# Side-chain preferences at the surface of a CaMKII association-domain protein

The surface covered by the binder combines exposed β-strand with neighboring helices and loops, and it mixes aromatic and aliphatic side chains with polar ones. It belongs to a Cytophagales protein containing a calcium/calmodulin-dependent protein kinase II (CaMKII) association domain, and the chain shown may be only one domain of that protein. Every statement about binding is a prediction from a modeled interface, since structures and outcomes alike are computed, not measured.

Target sequence: MKIVLLGVAVWLGTVTGSLAQSDQEAIKQVLRDETEGFFKRDKARWAGAWAHKPYVHFAANLYGGDFMLIKGWNNLEKQFANQFKSSKLTDKVTVQNANYTIHQNGSMAFVTYDQTLLDSHGKTTSKESRVLEKLDGRWKIINVVALTNLKDFGLAQQAK

Starting binder sequence: KVKLDATPLDKDTVLLKISITNDDDDEDNPDIEFYSRISKKEYEEMAKNDPALLKMMKKLERMAEKSENAAGAFKLSLALQVLVRVYLERNR

The 92-residue minibinder meets the target mainly through its third strand, which pairs with the target strand running from Phe67 to Lys71, and through its third helix. Each step makes one or more replacements in the template, the best design so far, and is judged against it.

## The third helix and the paired strand

The first step puts leucine in place of the binder's Gly72, a third-helix residue that only grazes the target's Phe153. The Leu72 variant is predicted to gain affinity and becomes the template. Leucine rests against the target's Thr124 and Phe153, although binder Asn69 loses its hydrogen bond to Thr124. The gain probably comes from covering nonpolar surface that glycine leaves bare, and leucine is also the better helix former.

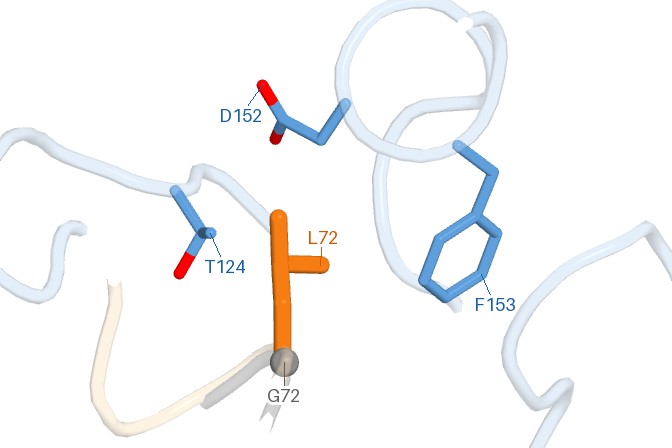
Leucine in place of binder Gly72, near the target's Thr124, Asp152 and Phe153, with the old side chain gray, the new one orange and target residues blue. The close-ups each come from a single predicted structure, whose polar contacts are dashed; the discussion ignores those that don't recur across predictions.

The second step puts valine in place of Tyr35, which pairs its backbone with the target's Phe67 and lays its ring against Phe67 and Leu69. Carrying valine, the binder forms a modeled interaction far weaker than that of the template. The backbone pairing and the Phe67 contact survive, but the Leu69 contact is lost. Valine suits a strand, yet it seems too short to span both target side chains.

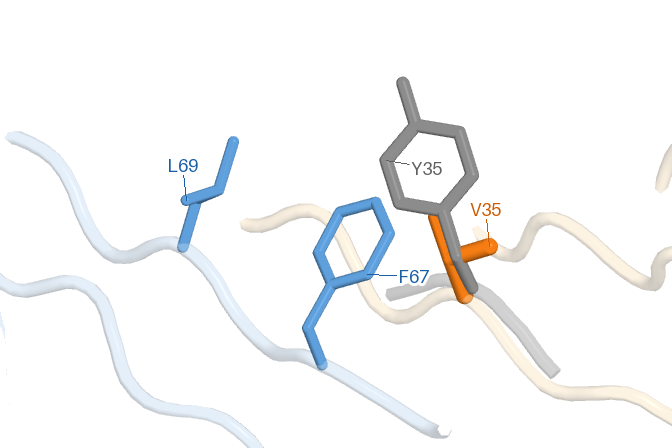
Valine in place of binder Tyr35, with the target's Phe67 and Leu69.

The third step makes three replacements in the same strand: proline in place of Ile32, tyrosine in place of Glu33 and lysine in place of Ser36. In the template, Ile32 leans on the target's Ile70, Glu33 pairs with and rests against Leu69, and Ser36 hydrogen-bonds to Asp66. Together these replacements are predicted to disfavor binding strongly. The variant has no reliable placement on the target, so its contacts cannot be read. Proline may distort the paired strand, but this step cannot separate the three effects.

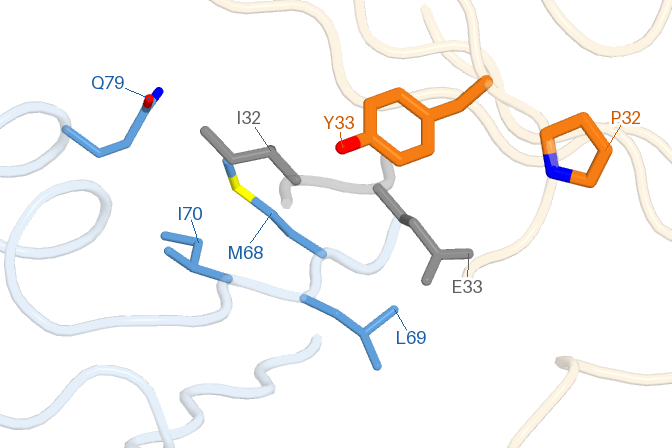
Proline in place of binder Ile32 and tyrosine in place of Glu33, laid onto the template's pose beside the target's Met68, Leu69, Ile70 and Gln79.

The fourth step puts leucine in place of Asn22, a loop residue hydrogen-bonded to the target's Asn75. Following this replacement, the binder is expected to bind more weakly. Leucine still touches Asn75 but cannot hydrogen-bond to it, which suggests that this polar neighbor wants a polar partner.

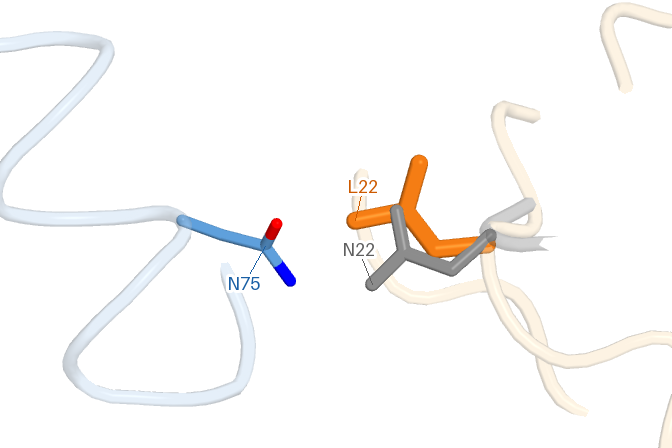
Leucine in place of binder Asn22, with the target's Asn75.

The fifth step combines isoleucine in place of Glu33, methionine in place of Phe34 and isoleucine in place of Leu72. The old residues touch, respectively, the target's Leu69, its Leu62 and Asp66, and its Thr124 and Phe153. Swapped into the template, the set impairs predicted binding. Both isoleucines keep their predecessors' partners, and binder Gln81 gains a hydrogen bond to target Asn82. However, Met34 no longer reaches Asp66, and binder Tyr35 slips off Leu69. Looser packing along the strand may be responsible, though no single replacement can be blamed.

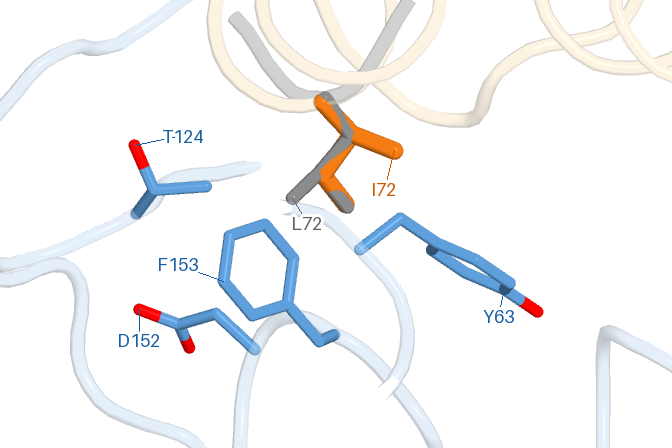
Isoleucine in place of binder Leu72, with the target's Tyr63, Thr124, Asp152 and Phe153.

## Polar and charged positions on the helix and strand

The sixth step puts aspartate in place of Ala70, phenylalanine in place of Lys75 and methionine in place of Gln81, all in the third helix. Ala70 sits against the target's Phe39, with its backbone hydrogen-bonded to Asp119. Lys75 hydrogen-bonds to the target's Asn61 and Thr148 while lying along Leu62 and Phe153, and Gln81 only brushes Gln79, Asn82 and Gln83. The triple variant loses much of its predicted affinity, and no dependable complex emerges. A carboxylate near Asp119 and a bulky ring among polar partners are both plausible, unproven causes.

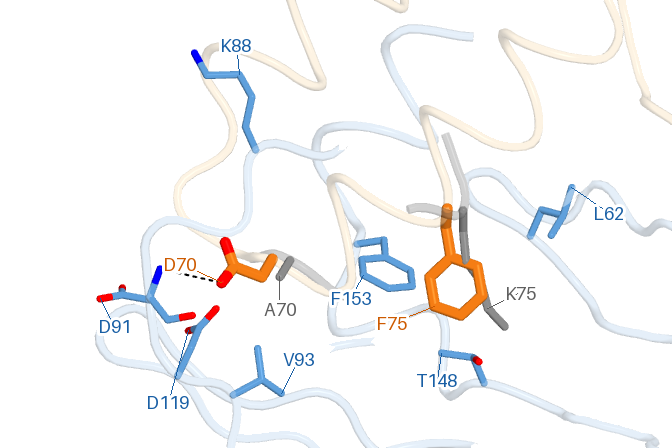
Aspartate in place of binder Ala70 and phenylalanine in place of Lys75, with target residues including Leu62, Asp119, Thr148 and Phe153.

The seventh step puts tyrosine in place of Glu33 alone, where the strand pairs with and touches the target's Leu69. With tyrosine here, the modeled interaction is weaker than the template's. Both the pairing and the packing persist, so the contacts do not explain the loss. Because the binder stays in place, this replacement alone does not account for the lost placement in the third step.

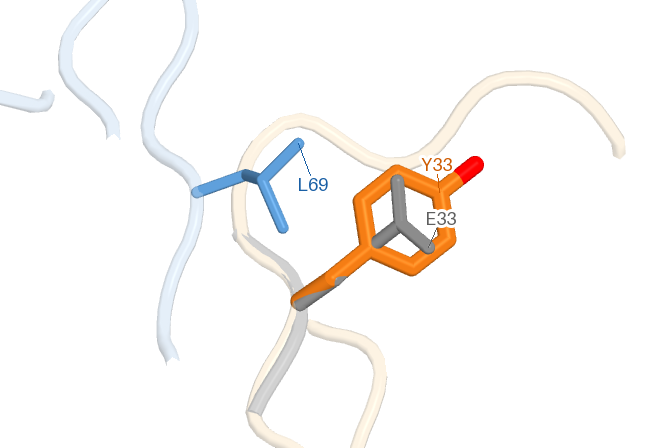
Tyrosine in place of binder Glu33, with the target's Leu69.

The eighth step puts glutamine in place of Lys75, which lies along the target's Leu62 and Phe153 and hydrogen-bonds to Asn61 and Thr148. Glutamine at this position is predicted to favor binding strongly, and the variant becomes the template. It keeps the packing and the Thr148 bond, and exchanges the bonds to Asn61 for one to the backbone of target Tyr63. Nearby, binder Glu68 gains a hydrogen bond to His121, and binder Asn69 regains Thr124 and touches Phe153, while binder Phe74 leaves Gln83. The likely advantage is that a neutral amide satisfies polar groups without the cost of burying a charge among nonpolar side chains.

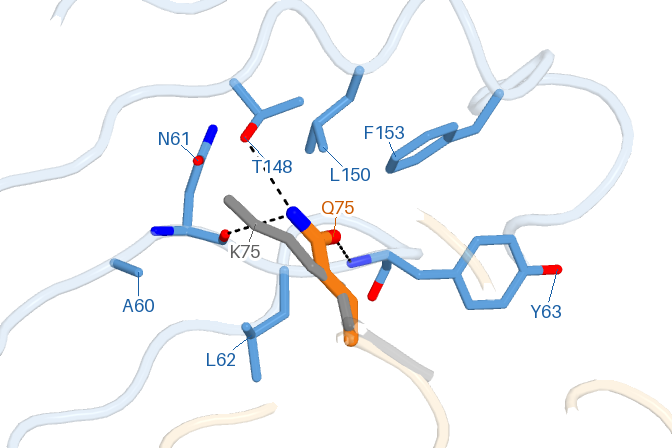
Glutamine in place of binder Lys75, with target residues including Asn61, Leu62, Tyr63, Thr148 and Phe153.

The ninth step puts methionine in place of Glu33, the strand partner of the target's Leu69. After this replacement, computed binding is weaker. Methionine keeps the same local contacts, while binder Leu78 loses touch with target Gln79. The cause remains unclear, but every variant with a less polar residue at position 33 has fared worse than its template.

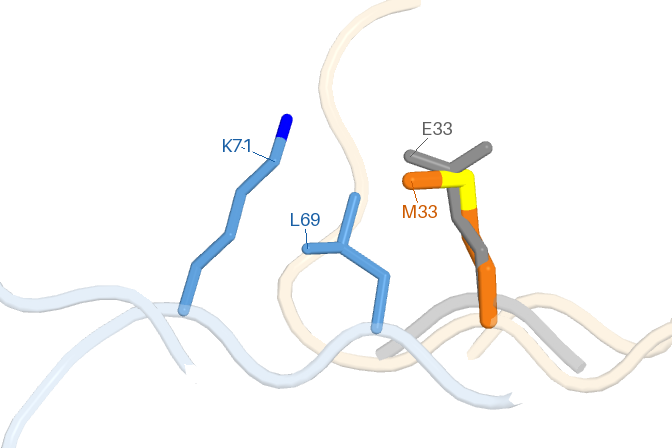
Methionine in place of binder Glu33, with the target's Leu69 and Lys71.

The tenth step puts aspartate in place of Gln81, which makes only glancing contact with the target's Gln79 and Asn82. Introduced into the template, aspartate severely impairs predicted binding. The binder adopts a different pose, in which Asp81 touches and hydrogen-bonds to the target's His57. Aspartate is a poor helix former and adds a charge, either of which might unsettle the original arrangement.

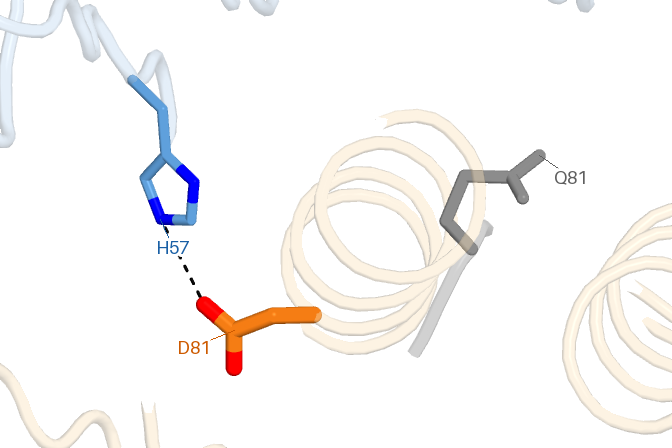
Aspartate in place of binder Gln81, with the target's His57 and the earlier binder laid onto the new pose.

## Packing beside the target's Phe153 and Met68

The eleventh step puts proline in place of Arg37, lysine in place of Glu68 and methionine in place of Ala71. Arg37 scarcely reaches the target's Asp66, Glu68 touches and hydrogen-bonds to His121, and Ala71 meets Thr124 and Phe153. This variant gains predicted affinity, and all three replacements enter the template. Pro37 settles against the target's Gly65, and Lys68 stays on His121 without the hydrogen bond. Met71 keeps alanine's partners and extends to Phe39 and Leu117, while binder Phe74 regains Gln83. Fuller hydrophobic packing by methionine is an attractive explanation, but the credit belongs to the set.

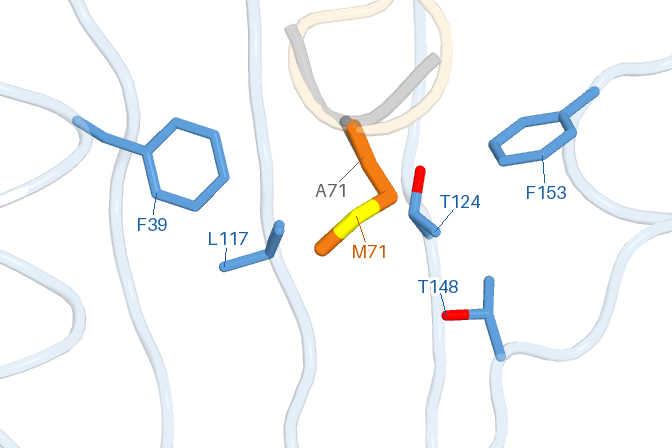
Methionine in place of binder Ala71, with the target's Phe39, Leu117, Thr124, Thr148 and Phe153.

The twelfth step puts valine in place of Ile32, leucine in place of Phe34 and isoleucine in place of Gln75. Ile32 contacts the target's Ile70 and Gln79, and Phe34 covers Leu62, Asp66 and Met68. Gln75 lies along Leu62 and Phe153, hydrogen-bonded to Thr148 and the Tyr63 backbone. Carrying these replacements, the binder forms a much weaker modeled interaction than the template does. Val32 keeps its partners, but Leu34 hardly reaches the target, and Ile75 packs without hydrogen bonding. Binder Leu72 gains Leu155, while binder Phe74 and Val82 lose Gln83 and Met68, respectively. The missing ring and the missing amide may both contribute.

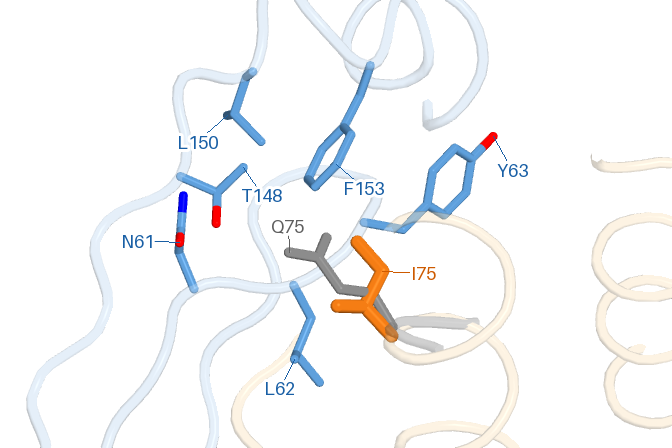
Isoleucine in place of binder Gln75, with target residues including Leu62, Tyr63, Thr148 and Phe153.

The thirteenth step puts glutamine in place of Arg85, a third-helix residue that just skims the target's Gln79. This replacement is predicted to disfavor binding sharply. The binder shifts to another pose, with Gln85 against the target's Tyr55. Arginine's slight contact does not explain so large an effect.

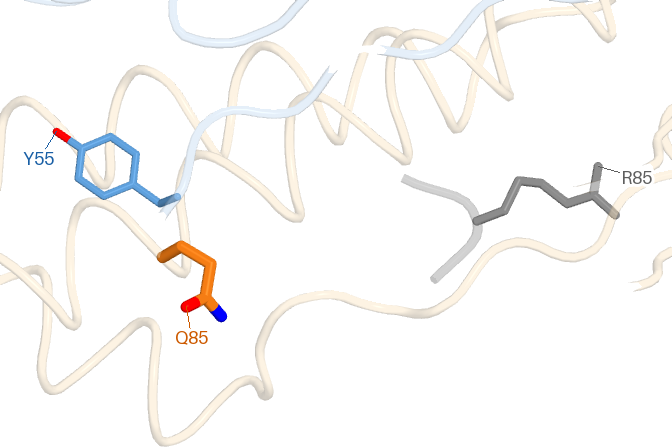
Glutamine in place of binder Arg85, with the target's Tyr55 and the earlier binder laid onto the new pose.

The fourteenth step isolates valine in place of Ile32, which rests on the target's Ile70 and Gln79. Following the replacement, the binder is expected to bind about as strongly as before, and the template stays unchanged. Valine keeps both partners. Binder Arg85 gains a hydrogen bond to Gln79 but approaches the like-charged Lys78, and binder Val82 leaves Met68. Either β-branched residue appears adequate, which points to the other two replacements as the source of the twelfth step's loss.

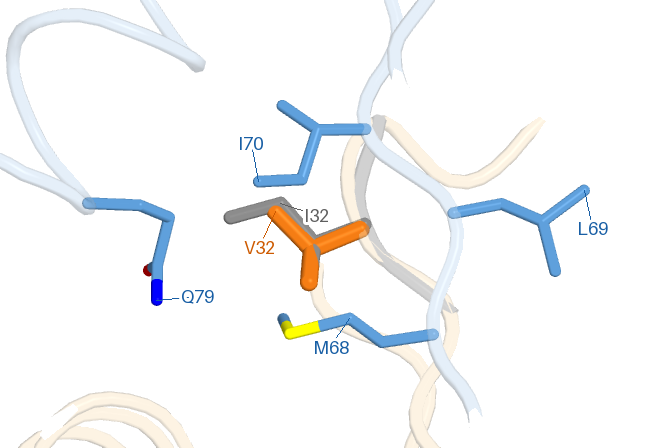
Valine in place of binder Ile32, with the target's Met68, Leu69, Ile70 and Gln79.

The fifteenth step puts glutamate in place of Asn29, serine in place of Phe74 and threonine in place of Leu78. Asn29 hydrogen-bonds to the target's Lys71, Phe74 lies against Phe38, Phe80 and Gln83, and Leu78 touches Met68 and Phe80. Brought into the template, the three greatly impair computed binding. Glu29 forms a salt bridge with Lys71, and both Ser74 and Thr78 hydrogen-bond to Gln83, but neither reaches Phe80. Binder Gln75 also loses Thr148 and Phe153, and binder Asn22 loses its bond to target Asn75. The new polar contacts apparently cannot repay the lost packing, although the individual effects are unresolved.

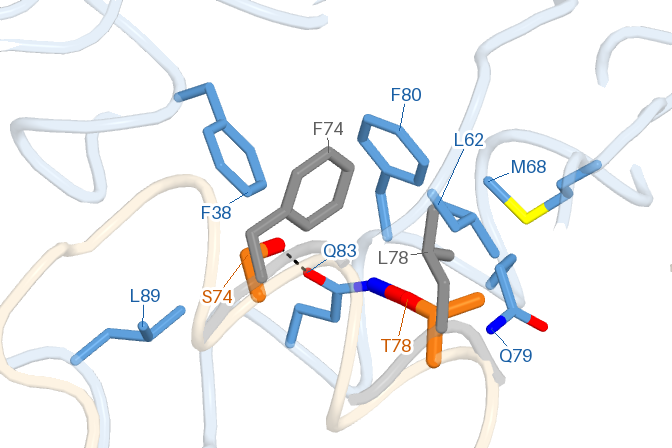
Serine in place of binder Phe74 and threonine in place of Leu78, with target residues including Phe38, Met68, Phe80 and Gln83.

## The second helix and the strand face

The sixteenth step puts tryptophan in place of Glu65, a second-helix residue in marginal contact with the target's Lys88. The Trp65 variant roughly keeps its predicted affinity and is not carried forward. Tryptophan is equally distant from a firm contact, though the backbone of binder Ser67 gains a hydrogen bond to Lys88. The large ring seems to find little surface to cover.

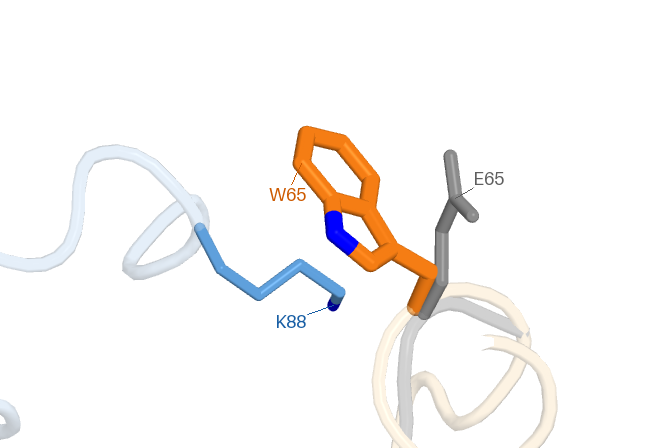
Tryptophan in place of binder Glu65, with the target's Lys88.

The seventeenth step puts tryptophan in place of Lys59, which lies in the same helix and has no consistent contact with the target. With this replacement, the modeled interaction is far weaker than the template's. No trustworthy pose is found, and the contacts offer no explanation, though an effect on the binder's own fold is possible.

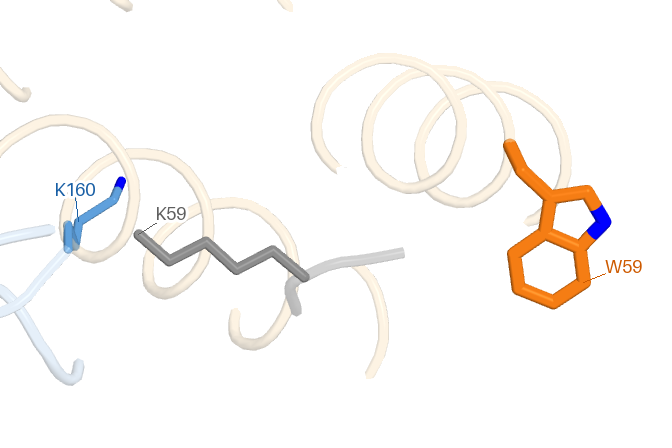
Tryptophan in place of binder Lys59, laid onto the template's pose, with the target's Lys160.

The eighteenth step puts tyrosine in place of Phe34, whose ring covers the target's Leu62, Asp66 and Met68. Tyrosine has an essentially neutral influence on predicted binding, so the template stands. It preserves the packing and adds a hydrogen bond to Asp66, while binder Val82 leaves Met68 and binder Arg85 nears the target's Lys78. The ring appears to matter more than the hydroxyl, consistent with the poorer variants containing methionine or leucine here.

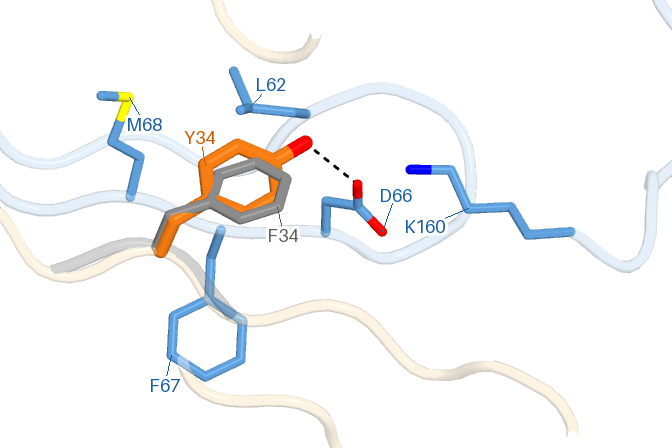
Tyrosine in place of binder Phe34, with the target's Leu62, Asp66, Phe67, Met68 and Lys160.

## What the target asks of a binder

The best design is the template from the eleventh step, which carries Pro37, Lys68, Met71, Leu72 and Gln75. It is predicted to bind far better than the starting design, and its interface is modeled with confidence.

Final binder sequence: KVKLDATPLDKDTVLLKISITNDDDDEDNPDIEFYSPISKKEYEEMAKNDPALLKMMKKLERMAEKSKNAMLAFQLSLALQVLVRVYLERNR

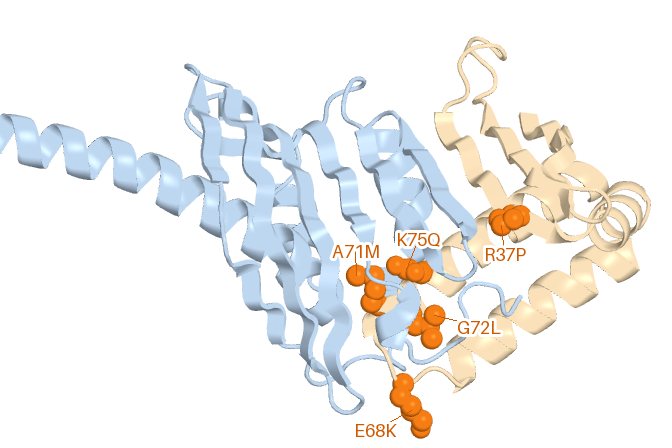
The whole final complex, with the target pale blue, the binder pale orange and the side chains that differ from the start as orange spheres.

Along the strand, the predictions favor backbone pairing from binder Asp31, Glu33 and Tyr35 to the target's Lys71, Leu69 and Phe67. They favor isoleucine or valine at binder position 32, glutamate at 33, an aromatic ring at 34 and tyrosine over valine at 35. In the nearby loop, Asn22 supplies a polar partner for the target's Asn75.

On the third helix, the predictions favor leucine at binder position 72, against the target's Phe153, and neutral, hydrogen-bonding glutamine at 75, between the Tyr63 backbone and Thr148. Evidence from combined replacements also supports small Ala70, a long nonpolar side chain at 71 (tested only with Pro37 and Lys68), and large hydrophobic residues at 74 and 78 to cover the target's Phe38, Met68 and Phe80.

The same predictions argue against shrinking these hydrophobic side chains in exchange for polar contacts, against making binder positions 22, 33 or 75 nonpolar, and, tentatively, against proline in the middle of the paired strand. They also advise caution at binder Lys59, Gln81 and Arg85, which hardly meet the target, yet where each single replacement tried changes or abolishes the modeled pose.